User: What is the target, and where does the binder sit on it?

Reply: It is a transcription elongation factor, or possibly one domain of it, from an unclassified Candidatus Bathyarchaeota archaeon. The modelled site spans strands, helices and nearby loops.

User: The binder is an antibody Fv, and these are the sequences.

Target: MGRKRQKVVKIIKKKLPDQYLCPNCGMNTVGIVLHPNEGLARIICSNCSLKQQFPVPENTGPVDAYCIFVDKYYGAQEPPKQ

Starting design: VH: QVQLQQSDAELVKPGASVKISCKASGYDDDEYDIHWVKQKPEQGLEWIGYIFIDDGNTKYNEKFKGKATLTADKSSSTAYMQLNSLTSEDSAVYFCKMNTYAYWGQGTTLTVSS VL: DIVMTQSQKFMSTSLGNRVSVTCKASQNIIFFLAWFQQKPGQSPKTLIYSAKRRASGVPDRFTGSGSGTDFTLTINNVQSEDLAEYFCQQLWALPFTFGGGTKLEIK

Predicted complex (target, then binder):
Amino acid sequence: MGRKRQKVVKIIKKKLPDQYLCPNCGMNTVGIVLHPNEGLARIICSNCSLKQQFPVPENTGPVDAYCIFVDKYYGAQEPPKQ
Amino acid sequence: QVQLQQSDAELVKPGASVKISCKASGYDDDEYDIHWVKQKPEQGLEWIGYIFIDDGNTKYNEKFKGKATLTADKSSSTAYMQLNSLTSEDSAVYFCKMNTYAYWGQGTTLTVSS
Amino acid sequence: DIVMTQSQKFMSTSLGNRVSVTCKASQNIIFFLAWFQQKPGQSPKTLIYSAKRRASGVPDRFTGSGSGTDFTLTINNVQSEDLAEYFCQQLWALPFTFGGGTKLEIK
Repeated sequence: MGRKRQKVVKIIKKKLPDQYLCPNCGMNTVGIVLHPNEGLARIICSNCSLKQQFPVPENTGPVDAYCIFVDKYYGAQEPPKQ
Repeated sequence: QVQLQQSDAELVKPGASVKISCKASGYDDDEYDIHWVKQKPEQGLEWIGYIFIDDGNTKYNEKFKGKATLTADKSSSTAYMQLNSLTSEDSAVYFCKMNTYAYWGQGTTLTVSS
Repeated sequence: DIVMTQSQKFMSTSLGNRVSVTCKASQNIIFFLAWFQQKPGQSPKTLIYSAKRRASGVPDRFTGSGSGTDFTLTINNVQSEDLAEYFCQQLWALPFTFGGGTKLEIK
């Protein structure tokens, strides 16, 4: 099976309604965009403009991506300076 | 296909500033982040920060706040990293990369020499 | 900062063998780990992301395993072009730190 030498990267997106609770502003304005072929999830809050993009495993659904985001938001905060 | 083209190698004197560019092409989207990574000979890799190309939103490694400033020009798909108050400790190869893990630029060698 | 430890700095193997490169995180990073290959004089190339997901165009003889704190990159049927340094990076919390690297030599 041969490998193509040059490839145009097409970004396929699955955008979902802004329905999720934003941990930053408290409004139900978080939307999710999935890039399944690149293994990425993008999180955007339309109220406070919070934005993150991160890699996800294969077959990650929108609820899974939101839960991962919440875990990252609280778990990925920089530790206090010493 | 996706390509990140970085600006040419720089030779500068201590105390100067330099601005390194990273131009993206071949990616069918404008909502991506560009990460910057420092690599010194015989030393590991250090993550400097990222910038979203579309709105200029940034995050920095605390170690590089004040040293590095990230900017972007969405219309040219180009990210920039300015390094200030250069010392010999800033001599390194600097890479840009798209998103948290994906495509890498070719690297820009910075030499700070008295 | 999350410390990423690659305990083996150098490894040597022969063509066709199987080799495993390890990476340990100082705290739980779930699956937020990437593996990179860097050949001498070149920029890094992404091999694995999300701990186990192979990047496009990477041969299937490269596999990632592990979760939490202990991760492994396995190279089956080692080829001469696999002469490189291999780095892990955690992508869980800022700053996104790298392991110290493992240099693979092929005899």

How should I read the comparisons?

Reply: Every structure and binding outcome here is computed, not measured. Each variant is compared with the parent, the best design so far. Binder residues carry HC or LC, for heavy or light chain; unlabelled residues are the target's. Numbering runs sequentially along each chain, without an antibody scheme.

User: What happens with LC p.Leu91Gly?

Reply: In CDR-L3, LC Leu91 hydrogen-bonds to Lys72 through its backbone. Predicted binding is greatly reduced, and no reliable pose emerges. Glycine could make the same bond, so the leucine side chain probably helps hold the loop in shape.

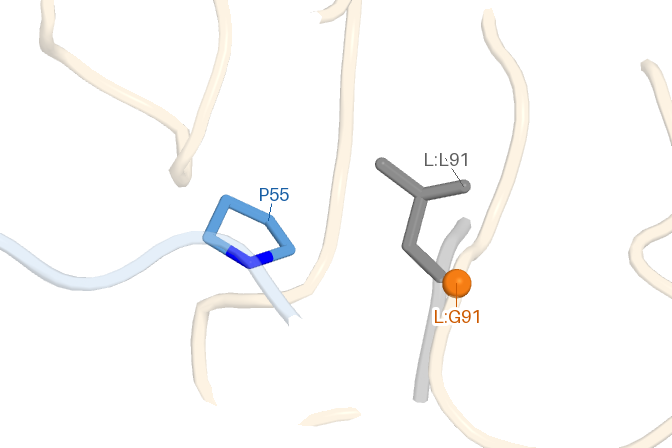
LC p.Leu91Gly is shown near target Pro55, with the old side chain gray, the new residue orange and the target blue. Each close-up shows one of several predicted models, with close polar atoms joined by dashes; the discussion ignores those that don't recur across predictions.

User: And HC p.Tyr101Phe?

Reply: HC Tyr101, in CDR-H3, hydrogen-bonds to the Glu38 backbone and rests against Leu40 and Pro55. The modelled interface deteriorates sharply, leaving the antibody's placement uncertain. Only the hydroxyl is removed, which suggests that its hydrogen bond anchors the loop.

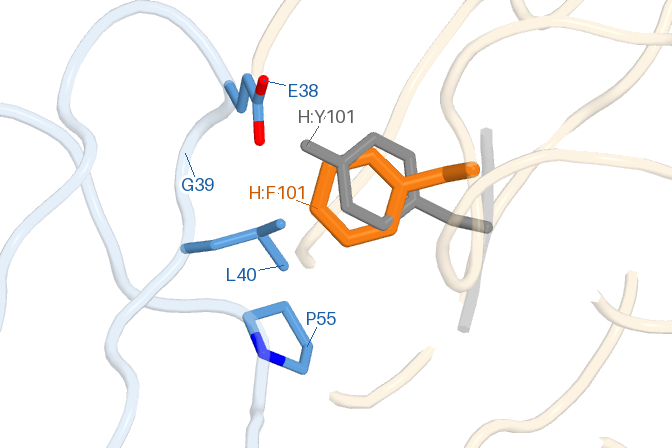
HC p.Tyr101Phe appears with target Glu38, Gly39, Leu40 and Pro55.

User: What about LC p.Phe32Tyr?

Reply: This CDR-L1 ring lies against Phe54, Ile68 and Lys72. Predicted binding is much reduced, with no dependable pose. The added hydroxyl may be hard to accommodate among largely nonpolar neighbours.

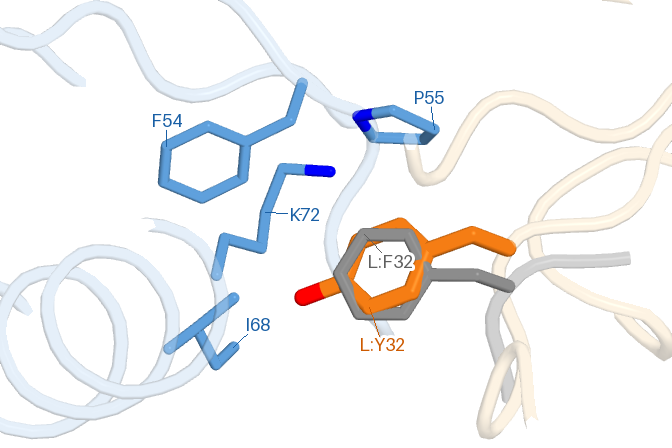
Target Phe54, Pro55, Ile68 and Lys72 are drawn around LC p.Phe32Tyr.

User: How does HC p.Asp29Phe fare?

Reply: HC Asp29, in CDR-H1, touches Ile11 and forms salt bridges with Lys13 and Arg42. The modelled interface deteriorates severely, and no convincing arrangement remains. A bulky neutral ring presumably cannot replace a carboxylate beside these positive charges.

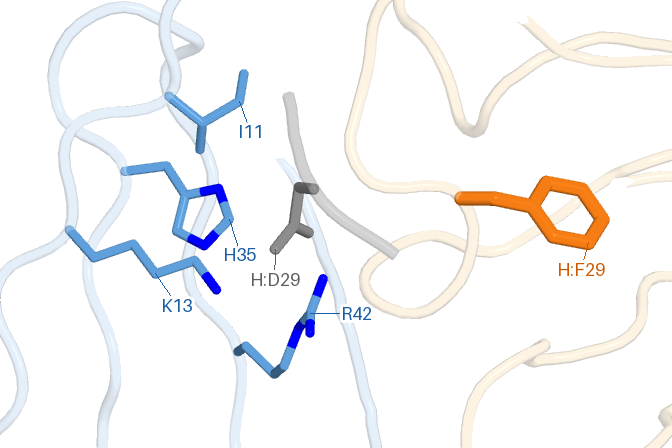
HC p.Asp29Phe is overlaid on the parent's pose, with target Ile11, Lys13, His35 and Arg42.

User: What does HC p.Thr100Leu do?

Reply: HC Thr100, in CDR-H3, touches Pro55. Predicted binding is improved, and this variant becomes the parent. Leucine reaches Phe54 as well as Pro55, so a longer nonpolar side chain seems to fill this hydrophobic patch better. Elsewhere, HC Tyr27 trades Ile11 for packing and a hydrogen bond with Glu38, HC Ala102 also meets Glu38, and HC Asp29 leaves Ile11 and Lys13.

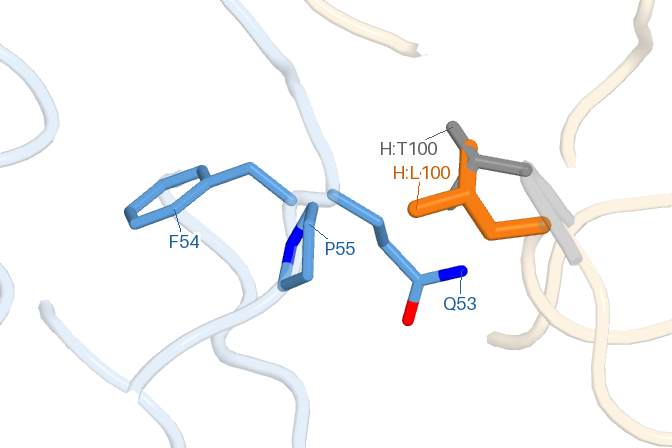
HC p.Thr100Leu is shown beside target Gln53, Phe54 and Pro55.

User: And LC p.Trp92Phe?

Reply: LC Trp92, in CDR-L3, covers Lys72, Gly75 and Ala76, and its backbone hydrogen-bonds to Lys72. Predicted binding is essentially unchanged, so the parent stays. Phenylalanine keeps these contacts, suggesting that a smaller ring suffices against this helix.

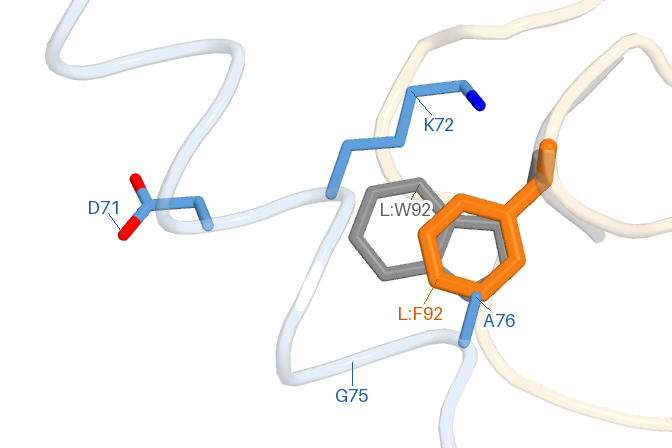
LC p.Trp92Phe appears with target Asp71, Lys72, Gly75 and Ala76.

User: What comes of HC p.Leu100Phe?

Reply: The parent's leucine sits against Phe54 and Pro55. With phenylalanine, the modelled interface deteriorates. The ring contacts Leu40 and Gln53 instead, while HC Tyr103 loses a hydrogen bond to Glu38. Shape probably matters alongside hydrophobicity, with leucine fitting better than either a short threonine or a rigid ring.

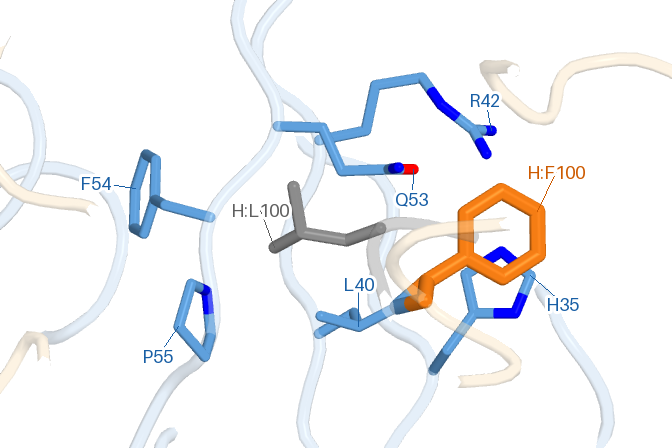
Target Leu40, Gln53, Phe54 and Pro55 are among the residues around HC p.Leu100Phe.

User: How about HC p.Asn99Thr?

Reply: HC Asn99, in CDR-H3, touches Leu40 and hydrogen-bonds to Gln53. Predicted binding is strongly reduced. Threonine retains Leu40 but misses Gln53, and the bonds from HC Tyr101 to Gly39 and HC Tyr27 to Glu38 disappear too. The asparagine amide likely offers a reach and geometry that new light-chain contacts cannot make up for.

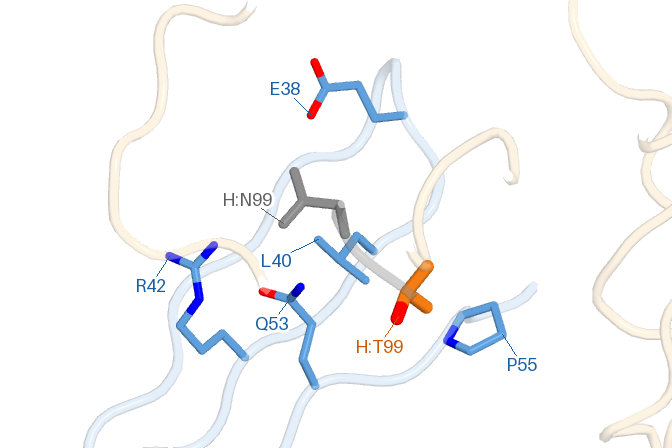
HC p.Asn99Thr is shown with target Glu38, Leu40, Arg42, Gln53 and Pro55.

User: What follows from HC p.Asp33His?

Reply: HC Asp33, in CDR-H1, also hydrogen-bonds to Gln53. The modelled interface deteriorates drastically, without a trustworthy pose. Histidine is larger and lacks the negative charge, and either difference could disturb this polar contact.

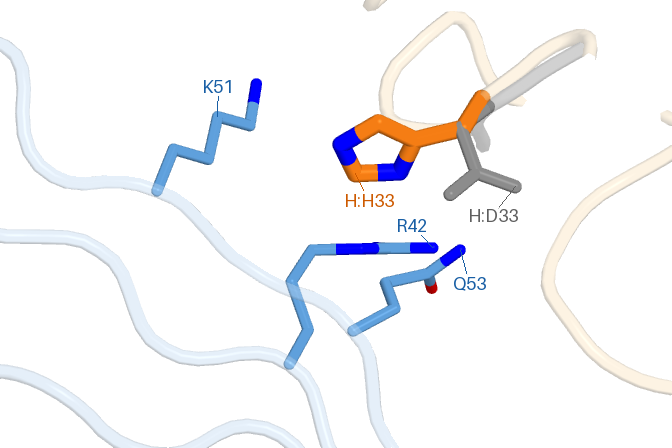
HC p.Asp33His is overlaid on the parent's pose beside target Arg42, Lys51 and Gln53.

User: And LC p.Leu91Ser?

Reply: In the current parent, LC Leu91 only grazes Lys72. Predicted binding is reduced. Serine makes a backbone hydrogen bond to Lys72, but HC Leu100 loses Phe54. Together with the glycine variant, this suggests that the bulk of LC Leu91 supports the surrounding loops.

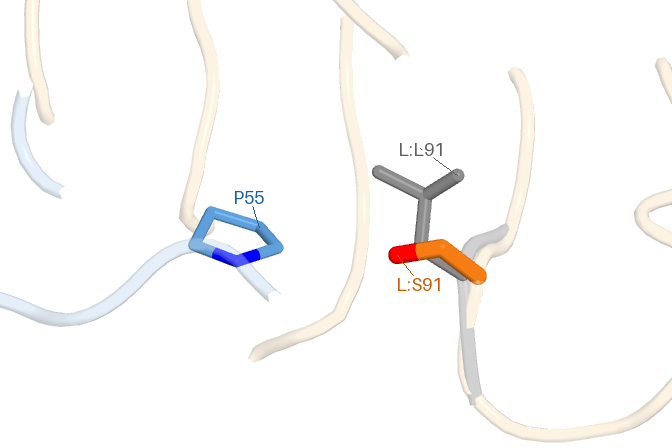
LC p.Leu91Ser is drawn near target Pro55.

User: What happens with LC p.Ile30Arg?

Reply: LC Ile30, in CDR-L1, has no consistent target contact. The modelled interface improves, and the change is carried forward. Arginine forms a salt bridge with Asp71, while LC Trp92 gains contact with Asp71 and LC Phe31 with Val56. The likely benefit is a long, positive side chain reaching a carboxylate that isoleucine cannot pair with.

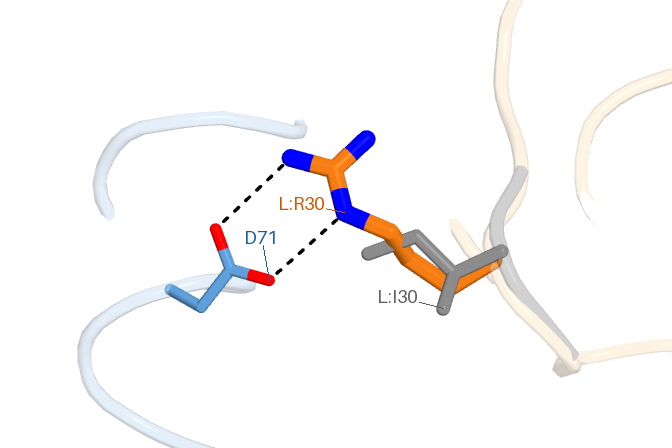
LC p.Ile30Arg appears with target Asp71, the earlier binder overlaid on the new pose.

User: What does LC p.Phe32Tyr do in this parent?

Reply: LC Phe32 now contacts Pro55, Ile68 and Lys72. Predicted binding is reduced. Tyrosine keeps Pro55 and Lys72, but both it and LC Phe31 lose Ile68. As before, the hydroxyl seems poorly suited to this nonpolar surface.

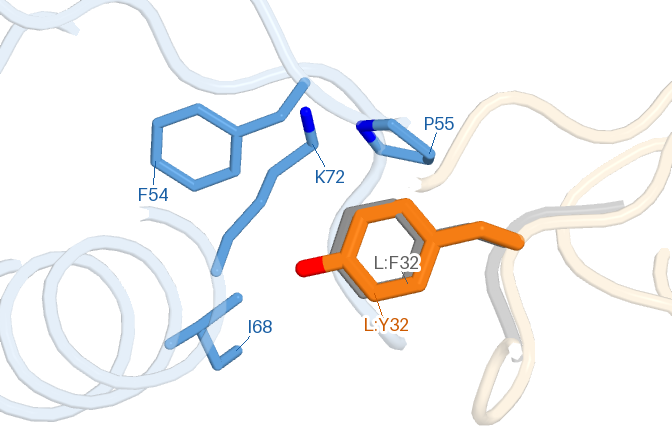
LC p.Phe32Tyr is shown among target Phe54, Pro55, Ile68 and Lys72.

User: How does LC p.Phe96Leu fare?

Reply: LC Phe96, in CDR-L3, makes no lasting contact with the target. The modelled interface is about the same, and the parent is kept. Leucine makes none either, which may explain the tolerance.

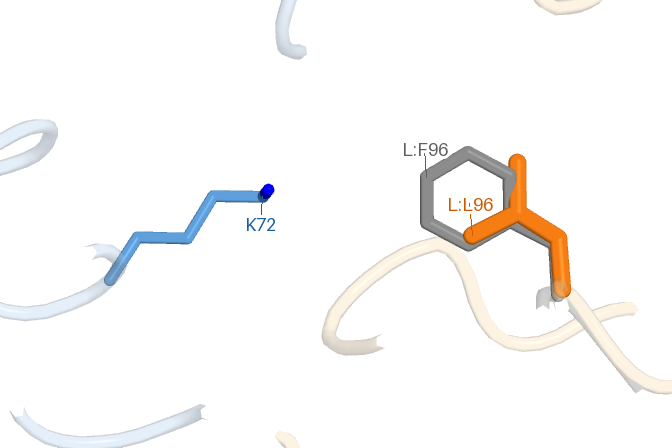
LC p.Phe96Leu is drawn with target Lys72.

User: What about HC p.Tyr101Leu?

Reply: Here HC Tyr101 hydrogen-bonds to the backbones of Glu38 and Gly39 and lies against Leu40 and Pro55. The modelled interface deteriorates. Leucine touches Glu38 and Leu40 but gives up those bonds and Pro55, although other hydrogen bonds form elsewhere. Like the phenylalanine variant, it points to the value of the tyrosine hydroxyl.

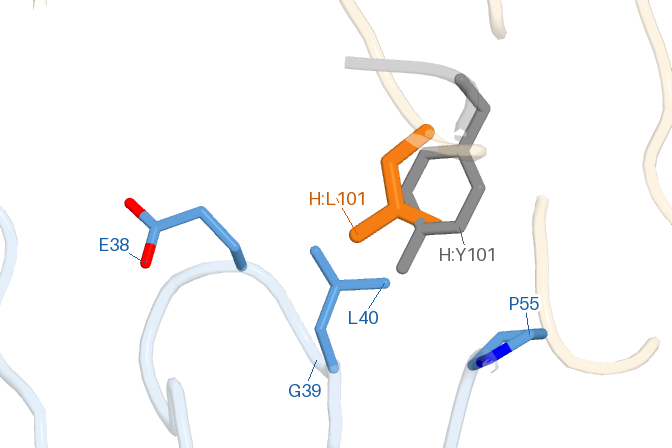
Target Glu38, Gly39, Leu40 and Pro55 are shown around HC p.Tyr101Leu.

User: And HC p.Gly26Leu?

Reply: HC Gly26, in CDR-H1, has no stable target contact. Predicted binding is practically unchanged, and the change is not kept. Leucine meets Lys7 and Val8 and forms a backbone-to-backbone hydrogen bond with Val9, while HC Tyr103 loses its bond to Glu38. Gains and losses may cancel, but the contacts do not settle this.

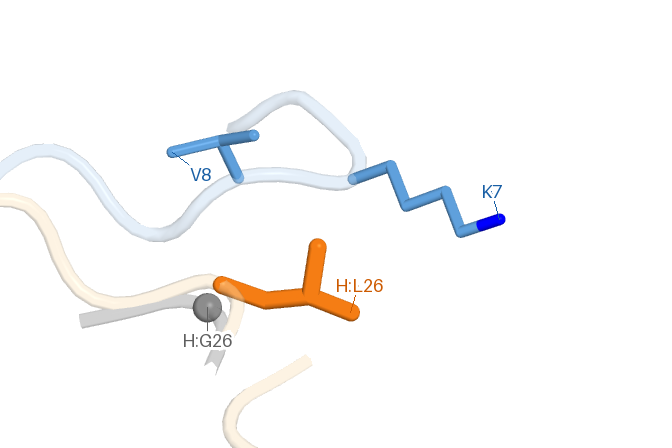
HC p.Gly26Leu appears beside target Lys7 and Val8.

User: What comes of HC p.Tyr27Phe?

Reply: HC Tyr27, in CDR-H1, touches Glu38 and hydrogen-bonds to it. Predicted binding stays roughly level, so the parent remains. Phenylalanine has no persistent target contact, and HC Tyr103 also loses its Glu38 bond. These interactions apparently add little, perhaps because water can replace them.

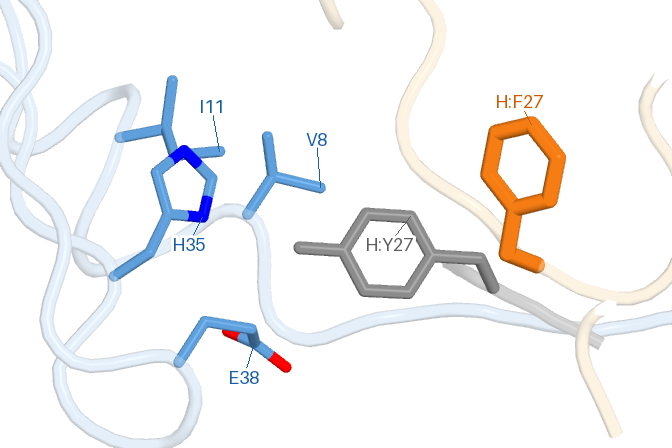
HC p.Tyr27Phe is shown with target Val8, Ile11, His35 and Glu38.

User: Which design is best overall?

Reply: It is the one carrying HC p.Thr100Leu/LC p.Ile30Arg. Predicted binding is greatly improved over the start, though confidence in the modelled interface is moderate.

Final design: VH: QVQLQQSDAELVKPGASVKISCKASGYDDDEYDIHWVKQKPEQGLEWIGYIFIDDGNTKYNEKFKGKATLTADKSSSTAYMQLNSLTSEDSAVYFCKMNLYAYWGQGTTLTVSS VL: DIVMTQSQKFMSTSLGNRVSVTCKASQNIRFFLAWFQQKPGQSPKTLIYSAKRRASGVPDRFTGSGSGTDFTLTINNVQSEDLAEYFCQQLWALPFTFGGGTKLEIK

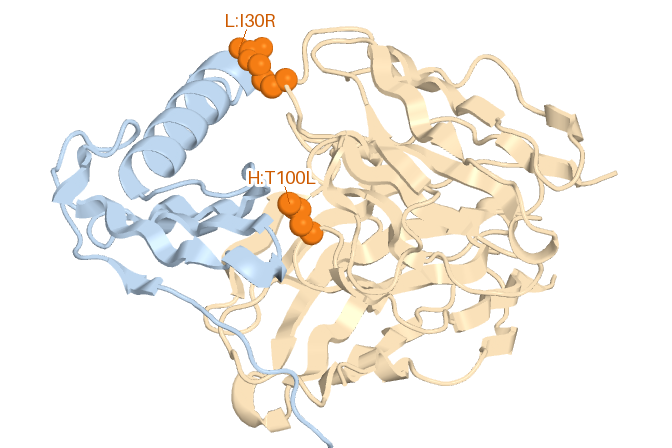
The whole final complex shows the target in pale blue, the binder in pale orange and the changed side chains as orange spheres.

User: What does this target want from a binder?

Reply: The predictions favor a CDR-H3 that combines nonpolar fit with well-placed hydrogen bonds: HC Leu100 against Leu40, Phe54 and Pro55, and HC Tyr101 reaching the Glu38 and Gly39 backbones. Gln53 suits the compact polar groups of HC Asn99 and HC Asp33. Acidic residues face the basic ones, with HC Asp29 and HC Glu31 at Arg42 and HC Asp54 and HC Asp55 at Lys51, although of these only HC Asp29 is varied.

Along the helix, they favor a positive LC Arg30 opposite Asp71, a nonpolar LC Phe32 ring against Ile68, and either tryptophan or phenylalanine at LC position 92. They argue against shrinking LC Leu91, adding a hydroxyl to LC Phe32, removing the one on HC Tyr101, disturbing the partners of Gln53, or placing phenylalanine at HC position 29 or 100.